# Substitutions in a nanobody against a thioredoxin family protein

The target, a thioredoxin family protein: MDIKILGTGCCNCLRLEVLVLEVLDELRVRGATVEKVADERTMSYFLVGDSPPGLVINGELVSAGRVPSKSEISRWITKVMGEIEHE

The starting nanobody, numbered sequentially along its chain: QVQLVESGGGLVQAGGSLRLSCAASGRISDYSYVGWFRQAPGKERDIVAAIASVGGRTYYADSVKGRFTISRDNAKNTVYLQMNSLKPEDTAVYYCNAERFYYDSDDPDDSWGQGTQVTVSS

The predicted pose of the binder on its target:
Amino acid sequence: MDIKILGTGCCNCLRLEVLVLEVLDELRVRGATVEKVADERTMSYFLVGDSPPGLVINGELVSAGRVPSKSEISRWITKVMGEIEHE
Amino acid sequence: QVQLVESGGGLVQAGGSLRLSCAASGRISDYSYVGWFRQAPGKERDIVAAIASVGGRTYYADSVKGRFTISRDNAKNTVYLQMNSLKPEDTAVYYCNAERFYYDSDDPDDSWGQGTQVTVSS
Repeated sequence: MDIKILGTGCCNCLRLEVLVLEVLDELRVRGATVEKVADERTMSYFLVGDSPPGLVINGELVSAGRVPSKSEISRWITKVMGEIEHE
Repeated sequence: QVQLVESGGGLVQAGGSLRLSCAASGRISDYSYVGWFRQAPGKERDIVAAIASVGGRTYYADSVKGRFTISRDNAKNTVYLQMNSLKPEDTAVYYCNAERFYYDSDDPDDSWGQGTQVTVSS
């Protein structure tokens, strides 16, 4: 599982990363990578330029321009875990 | 709710260093993160640095990267901000903050200190 947090240096970017780390820990996810990304090219590719933070899970943008709830993040991560199991 | 008390502020010349302390009345590991914010006159309160409880991951505003270091001592329930190479633009009231996020609420449980003044003279 590959997770990218698009944006740095903002309060909401902090909150998003903290939430993702907590959900991964509480769900006991292993082998997930969490990367902070702020370069202009990657931000433009996902269309998140003026709307940090962005959340990308396995290459799919699931949120931009807000901090999702802890429950939303848990559901997205759980969905990806179930998709891996069904492959 | 945890009580947070900042200390270590003061007046310092540009290029100098200060170490801020944030003492907590309870376990700081119970919070999602502990961090430092600052507010200069006429400006919004901005993130400076934070340290997450999960994995100890640190955050820094771009303006302070390489100059400031956040750390924590869980045994003392204290978070520190080492500020080096201080500039006049670092002049602000520095606030310690802790937030805890819950699955069943959009509103985090948060606590703020009363703030400590840092003044950097040219």

All structures and changes in binding described here are computed, not measured.

## The CDR loops along the target's Leu14–Glu26 helix

Round 1 tests Y33E/Y102A. The nanobody's Tyr33, in CDR1, rests against target Leu14 and Val18, while Tyr102, in CDR3, only grazes target Lys70. The variant should bind far less tightly than the starting design, and it has no reliable modelled placement. Burying a charge against nonpolar side chains is a likely cost, though Y102A may contribute.

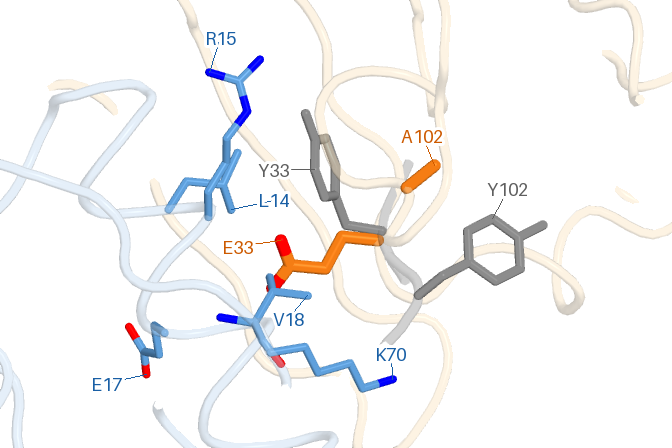
Y33E/Y102A overlaid on the earlier pose near target Leu14, Val18 and Lys70, with old side chains gray, new ones orange and target residues blue. Only one of the repeated predictions is pictured each time, with dashes for its possible hydrogen bonds; the discussion ignores those that don't recur across predictions.

Round 2 tests Y31F/R57K/Y59F. Tyr31 in CDR1 has no steady contact. In CDR2, Arg57 forms a salt bridge with target Glu17, touches Leu21 and hydrogen-bonds to the Val34 backbone, while Tyr59 lies against target Leu14, Glu17 and Val18. Predicted binding falls far below the start, with no dependable pose. Each substitution removes hydrogen-bonding capacity, but none can be singled out.

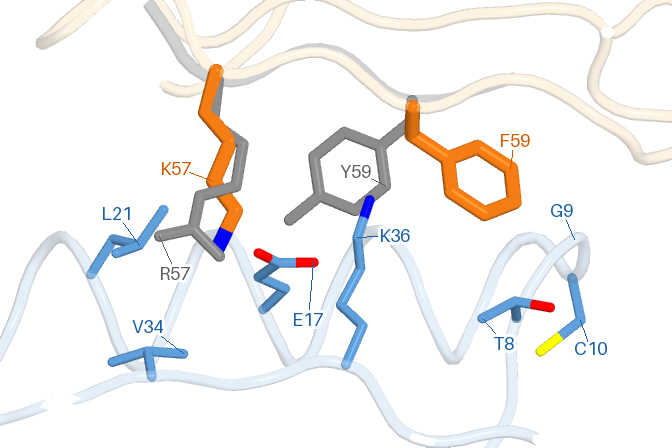
Y59F and R57K overlaid on the earlier pose near target Gly9, Cys10, Glu17 and Val34.

Round 3 tries V54S/Y59W. Val54 in CDR2 sits against target Leu21, Glu22 and Asp25, and Tyr59 covers target Leu14, Glu17 and Val18. The prediction is a large reduction in binding, and the complex is too uncertain to read. Serine gives up nonpolar surface, and tryptophan may crowd the helix.

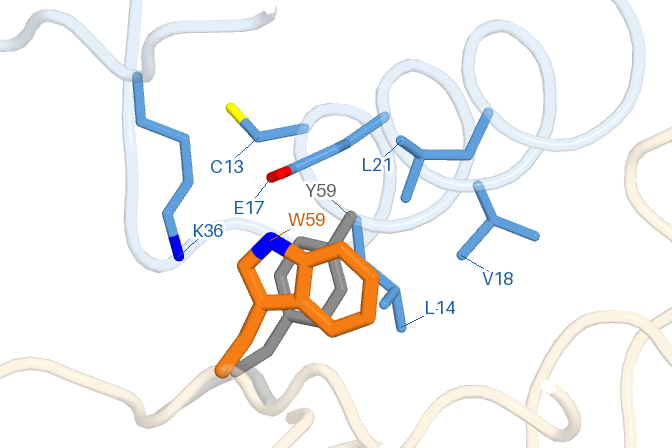
Y59W overlaid on the earlier pose near target Leu14, Glu17 and Val18.

Round 4 pairs the same Val54 substitution with one in CDR3, as V54S/Y103S. Tyr103 hydrogen-bonds to target Glu26, lies against Glu26, Lys70 and Ser74, and bonds to Ser71 through backbone. This variant should bind much more weakly than the start, and its placement is unresolved. Serine is probably too short to replace the ring that spans two target helices.

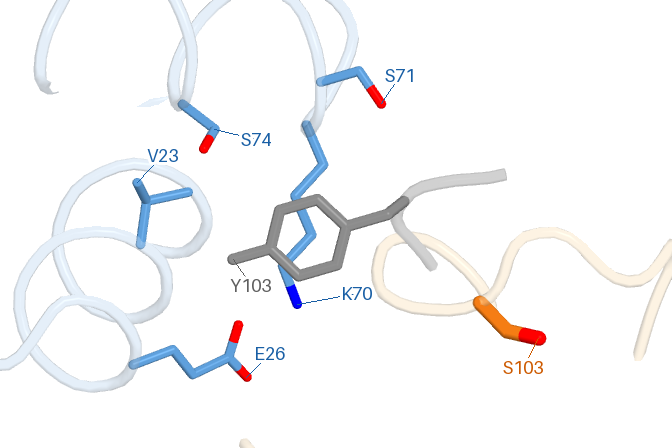
Y103S overlaid on the earlier pose near target Glu26, Lys70, Ser71 and Ser74.

Round 5 tests F101K/Y103E/D106Q, all in CDR3. Phe101 covers target Arg15, Val18 and Leu19, Tyr103 bonds to target Glu26, and Asp106 brushes target Ser69. In the prediction, the variant badly underperforms the start and yields no credible complex. Repulsion is plausible, since the new lysine would approach target Arg15 and the new glutamate target Glu26.

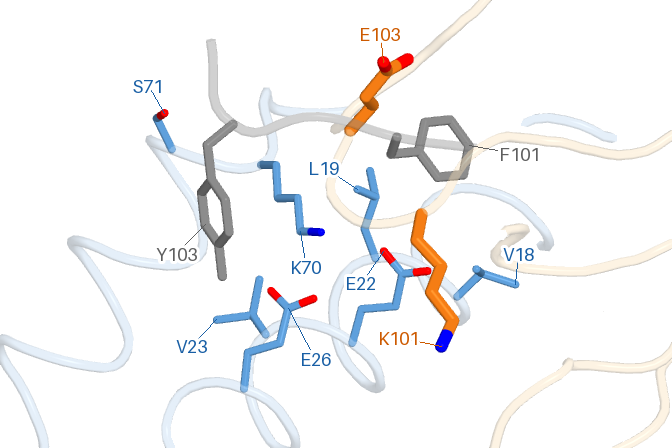
Y103E and F101K overlaid on the earlier pose near target Val18, Leu19, Glu26 and Lys70.

## The surface around target Val18 and Glu17

Round 6 tests Y33F/A52M. Tyr33 contacts target Leu14 and Val18, and Ala52 in CDR2 just reaches Val18. The pair is predicted to enhance binding and becomes the current lead. Phe33 keeps the tyrosine's contacts, while Met52 settles against target Glu17 and Val18, although Arg57 loses its bond to the target's Val34 backbone. The longer, flexible methionine plausibly fills space that alanine leaves empty.

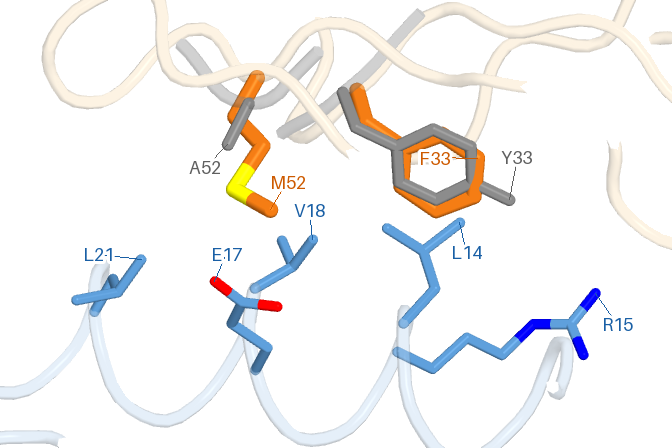
Y33F/A52M beside target Leu14, Glu17 and Val18.

Round 7 tries F33Y/R57K/F101M. Phe33 touches target Leu14 and Val18, Arg57 meets target Glu17 and Leu21, and Phe101 covers target Arg15, Val18 and Leu19. The variant should bind far less tightly than the current lead, and no trustworthy pose emerges. The first two substitutions are conservative, so losing the broad ring at 101 is a reasonable but unproven suspect.

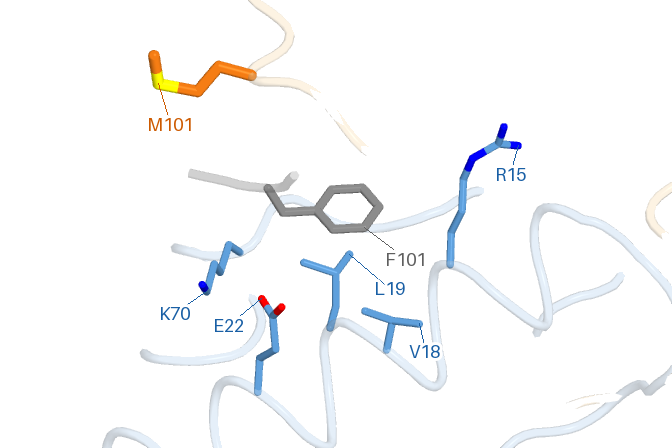
F101M overlaid on the earlier pose near target Arg15, Val18 and Leu19.

Round 8 tests F33M/V54W/D106E. Phe33 sits on target Leu14 and Val18, Val54 meets target Leu21, Glu22 and Asp25, and Asp106 skims target Ser69. Modelled binding underperforms the current lead. Met33 adds target Arg15, Trp54 loses Asp25, and Glu106 stays marginal. Arg57 gains packing with target Glu17, and Tyr59 with Gly9 and Cys10, but the nanobody's Phe37 leaves target Cys11, and its Ile47 and Ala50 leave Leu14. The new shapes may keep the framework from seating closely.

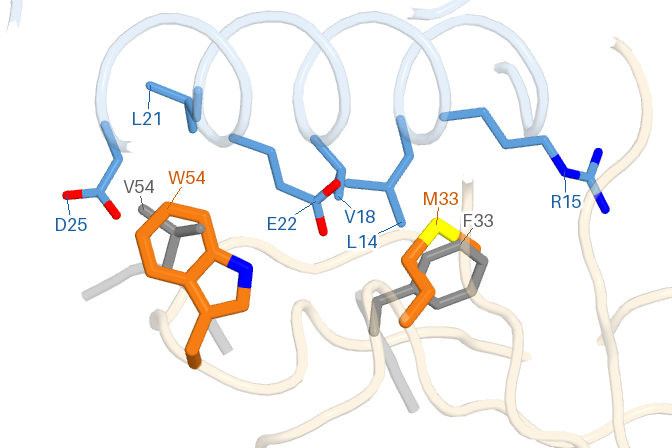
F33M and V54W near target Leu14, Arg15, Val18, Leu21 and Glu22.

Round 9 tests S53N/R57K/Y59F in CDR2. Ser53 has no steady contact, and Arg57 pairs with target Glu17 and touches Leu21. In this lead, Tyr59 hydrogen-bonds to the target backbone at Gly9 and Cys10 and rests on Leu14. The predicted call is enhanced binding, making this the current lead. Asn53 makes no steady contact, Lys57 keeps only the salt bridge, and Phe59 lies against target Gly9 and Leu14. These contacts do not explain the gain. R57K and Y59F also appeared in round 2, so their effect seems to depend on the substitutions around them.

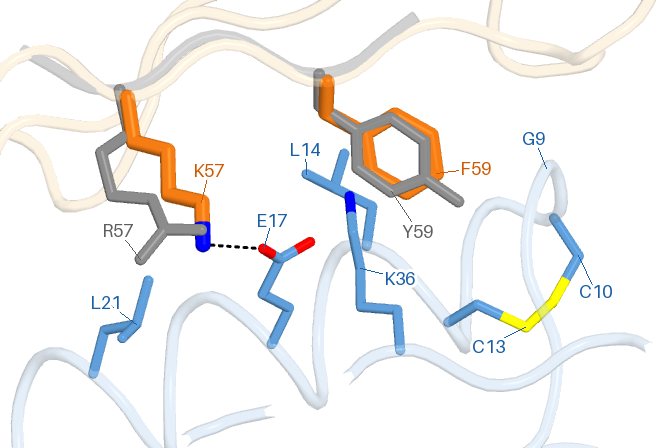
Y59F and R57K near target Gly9, Cys10, Leu14 and Glu17.

## Target Arg15, Glu22 and their neighbors

Round 10 tries F33L/E99T/D106Y. Phe33 contacts target Leu14 and Val18, Glu99 in CDR3 forms a salt bridge with target Arg15, and Asp106 grazes target Ser69. The variant should bind much less tightly than the current lead. Leu33 keeps its partners, but Thr99 hardly reaches Arg15. Tyr106 lies along target Pro68, Ser69 and Glu72, hydrogen-bonding to the last, and Tyr103 and Asp104 gain bonds to target Ser71. Meanwhile Tyr103 loses its bond to target Glu26, Ile47 leaves target Cys11, and Ala50 leaves target Leu14. New contacts at the edge apparently cannot repay the lost salt bridge and central packing.

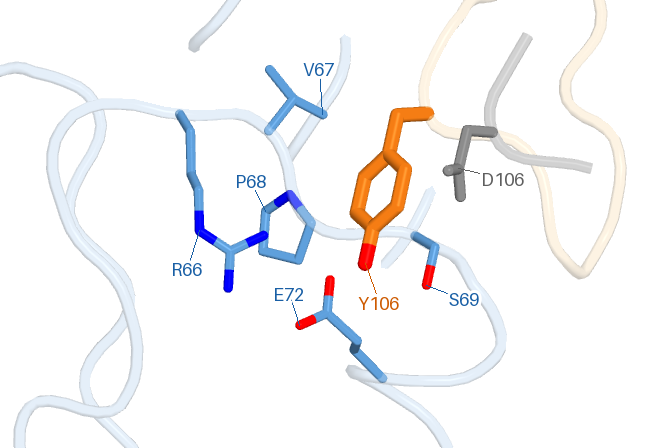
D106Y beside target Pro68, Ser69 and Glu72.

Round 11 tests S32L/A50V. Ser32 in CDR1 hydrogen-bonds to target Glu22, and Ala50 in CDR2 touches target Leu14. Predicted binding trails the current lead by a wide margin, with no dependable placement. Leucine cannot supply the serine's hydrogen bond, and valine may be too bulky where alanine fits.

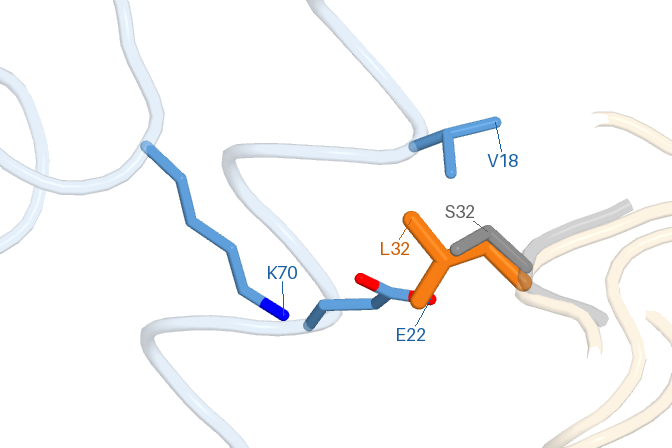
S32L overlaid on the earlier pose near target Val18, Glu22 and Lys70.

## The two ends of the interface, at target Gly9 and Glu26

Round 12 tests M52F/F59Y/Y103L. Met52 contacts target Glu17 and Val18, Phe59 contacts target Gly9 and Leu14, and Tyr103 links target Glu26 to the Lys70–Ser74 stretch. The substitutions are predicted to reduce binding sharply, leaving the pose uncertain. Tyr59 was present in earlier leads, so the likelier causes are a rigid ring at 52 or the missing ring and hydroxyl at 103.

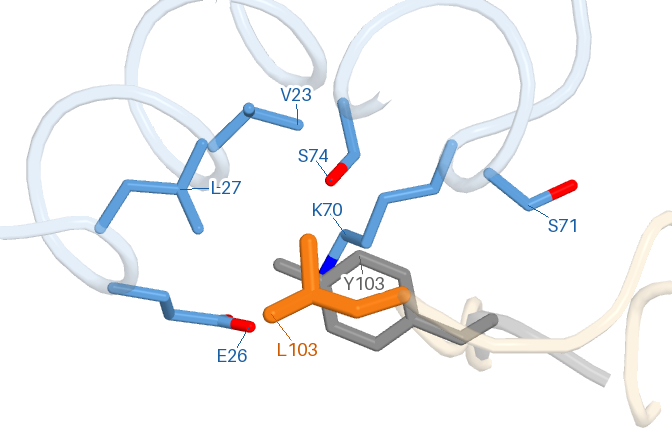
Y103L near target Glu26, Lys70, Ser71 and Ser74.

Round 13 tries F59M/E99Y/Y103D. Phe59 touches target Gly9 and Leu14, Glu99 pairs with target Arg15, and Tyr103 bonds to target Glu26. The variant should bind far more weakly than the current lead. The pose shifts: Met59 lies on target Leu14, Glu17 and Val18, Tyr99 touches Arg15 without a salt bridge, and Asp103 only brushes Lys70. Phe33 and Phe37 find new contacts and Ile47 trades target Cys11 for Gly9, while Met52 loses target Glu17 and Val54 loses target Leu21. Removing the polar anchors at 99 and 103 together probably lets the nanobody slide.

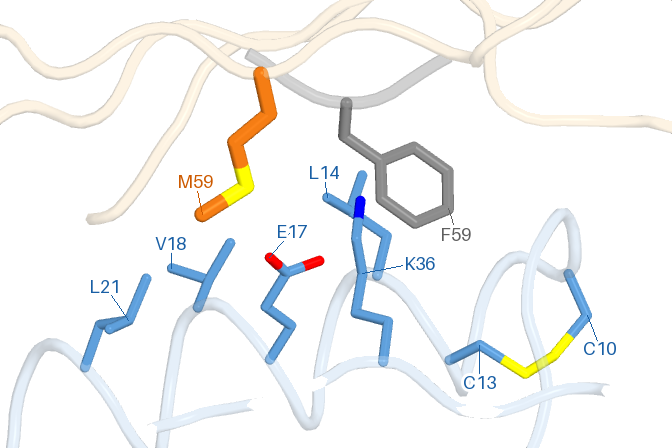
F59M near target Leu14, Glu17 and Val18.

Round 14 tests D107E/D110T, at CDR3 positions with no steady target contact. The variant's modelled binding outperforms the current lead, and it takes over that role. Neither new residue makes a steady contact either, so the interface offers no explanation. An effect on loop shape or overall charge is possible.

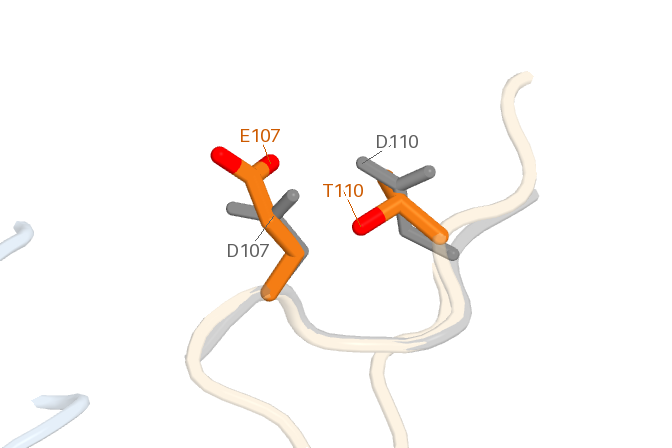
D107E/D110T, with no target residue close enough to be drawn.

Round 15 tests Y102Q/Y103F. Tyr102 skims target Lys70, and Tyr103 hydrogen-bonds to target Glu26 while lying against Lys70 and Ser74. The prediction is reduced binding relative to the current lead. Gln102 remains marginal, and Phe103 rests on target Lys70, Ser71 and Ser74 but loses Glu26 and the backbone bond to Ser71. Val54 also loses target Asp25. This suggests that the tyrosine's hydroxyl matters along with its ring, though Y102Q may share the cost.

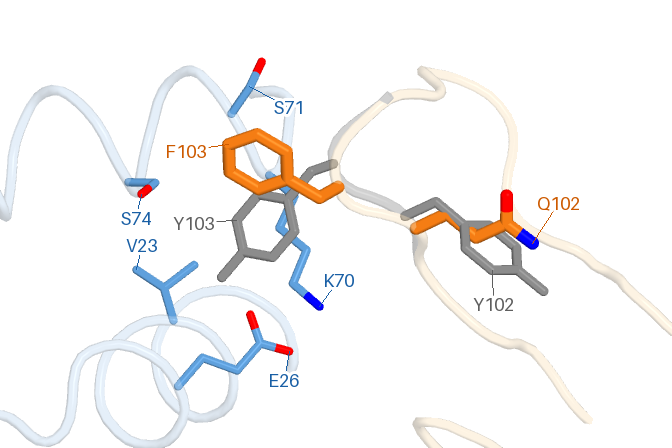
Y103F and Y102Q near target Glu26, Lys70, Ser71 and Ser74.

## CDR1 and the patch around target Leu14

Round 16 tries S32Y/F59N. Ser32 bonds to target Glu22, and Phe59 now covers target Gly9, Cys13 and Leu14. The variant should bind far less tightly than the current lead, and it has no reliable placement. Tyrosine is probably too long to reproduce the serine's bond, while asparagine offers little to a mostly nonpolar patch.

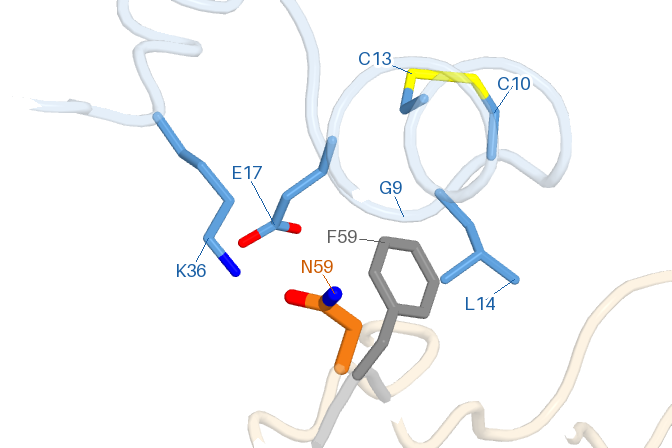
F59N overlaid on the earlier pose near target Gly9, Cys13 and Leu14.

Round 17 tests F33Y/D109E. Phe33 contacts target Leu14 and Val18, and Asp109 in CDR3 has no steady partner. Predicted binding parallels the current lead, which is kept. Tyr33 makes the same contacts, and Glu109 has no steady partner either. Either ring seems to serve at 33, which hints that A52M supplied the gain in round 6 and that F33Y was not the main problem in round 7.

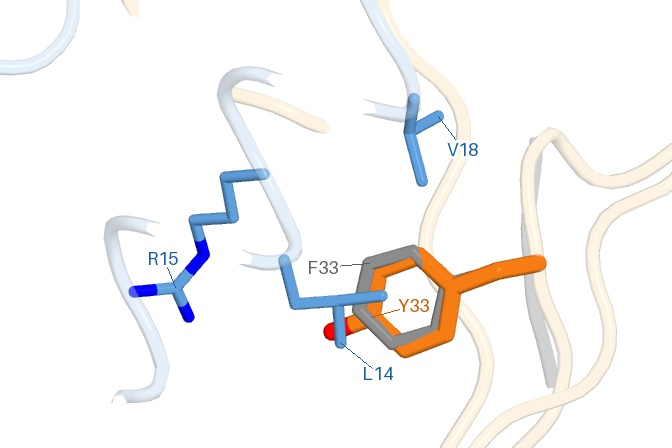
F33Y beside target Leu14, Arg15 and Val18.

## What the target wants from a binder

The best design comes from round 14 and carries Y33F/A52M/S53N/R57K/Y59F/D107E/D110T. It is predicted to bind far better than the start, with a confidently modelled interface.

Its sequence: QVQLVESGGGLVQAGGSLRLSCAASGRISDYSFVGWFRQAPGKERDIVAAIMNVGGKTFYADSVKGRFTISRDNAKNTVYLQMNSLKPEDTAVYYCNAERFYYDSDEPDTSWGQGTQVTVSS

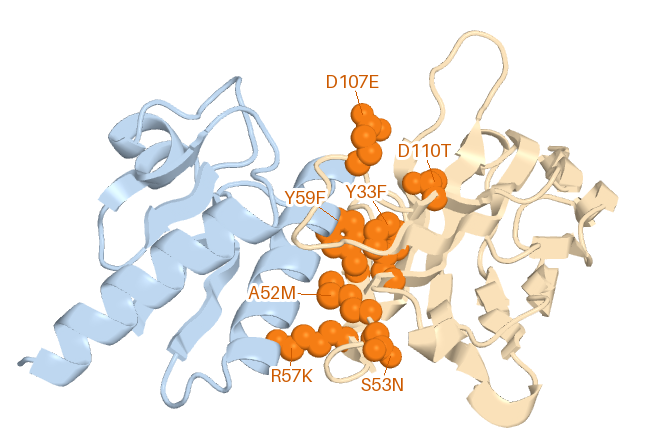
The final complex, with the target pale blue, the nanobody pale orange and side chains that differ from the start as orange spheres.

The predictions favor close nonpolar cover around target Leu14 and Val18. On the nanobody, that means an aromatic ring at 33, phenylalanine at 59 and 101, methionine at 52, and compact Ala50 and Val54. Framework Phe37 and Ile47 extend this cover to the target's Cys10 and Cys11.

They also favor keeping the polar anchors: small Ser32 for target Glu22, acidic Glu99 for target Arg15, and Tyr103, with both ring and hydroxyl, between target Glu26 and the Lys70–Ser74 stretch. Position 57 is less certain, because its salt bridge to target Glu17 is not among the final model's contacts.

Every round combines substitutions, so these preferences are inferences. The predictions argue against charges at 33, 101 or 103, added bulk at 32, 50 or 54, serine at 54, and trading a central anchor for extra contacts at the edge.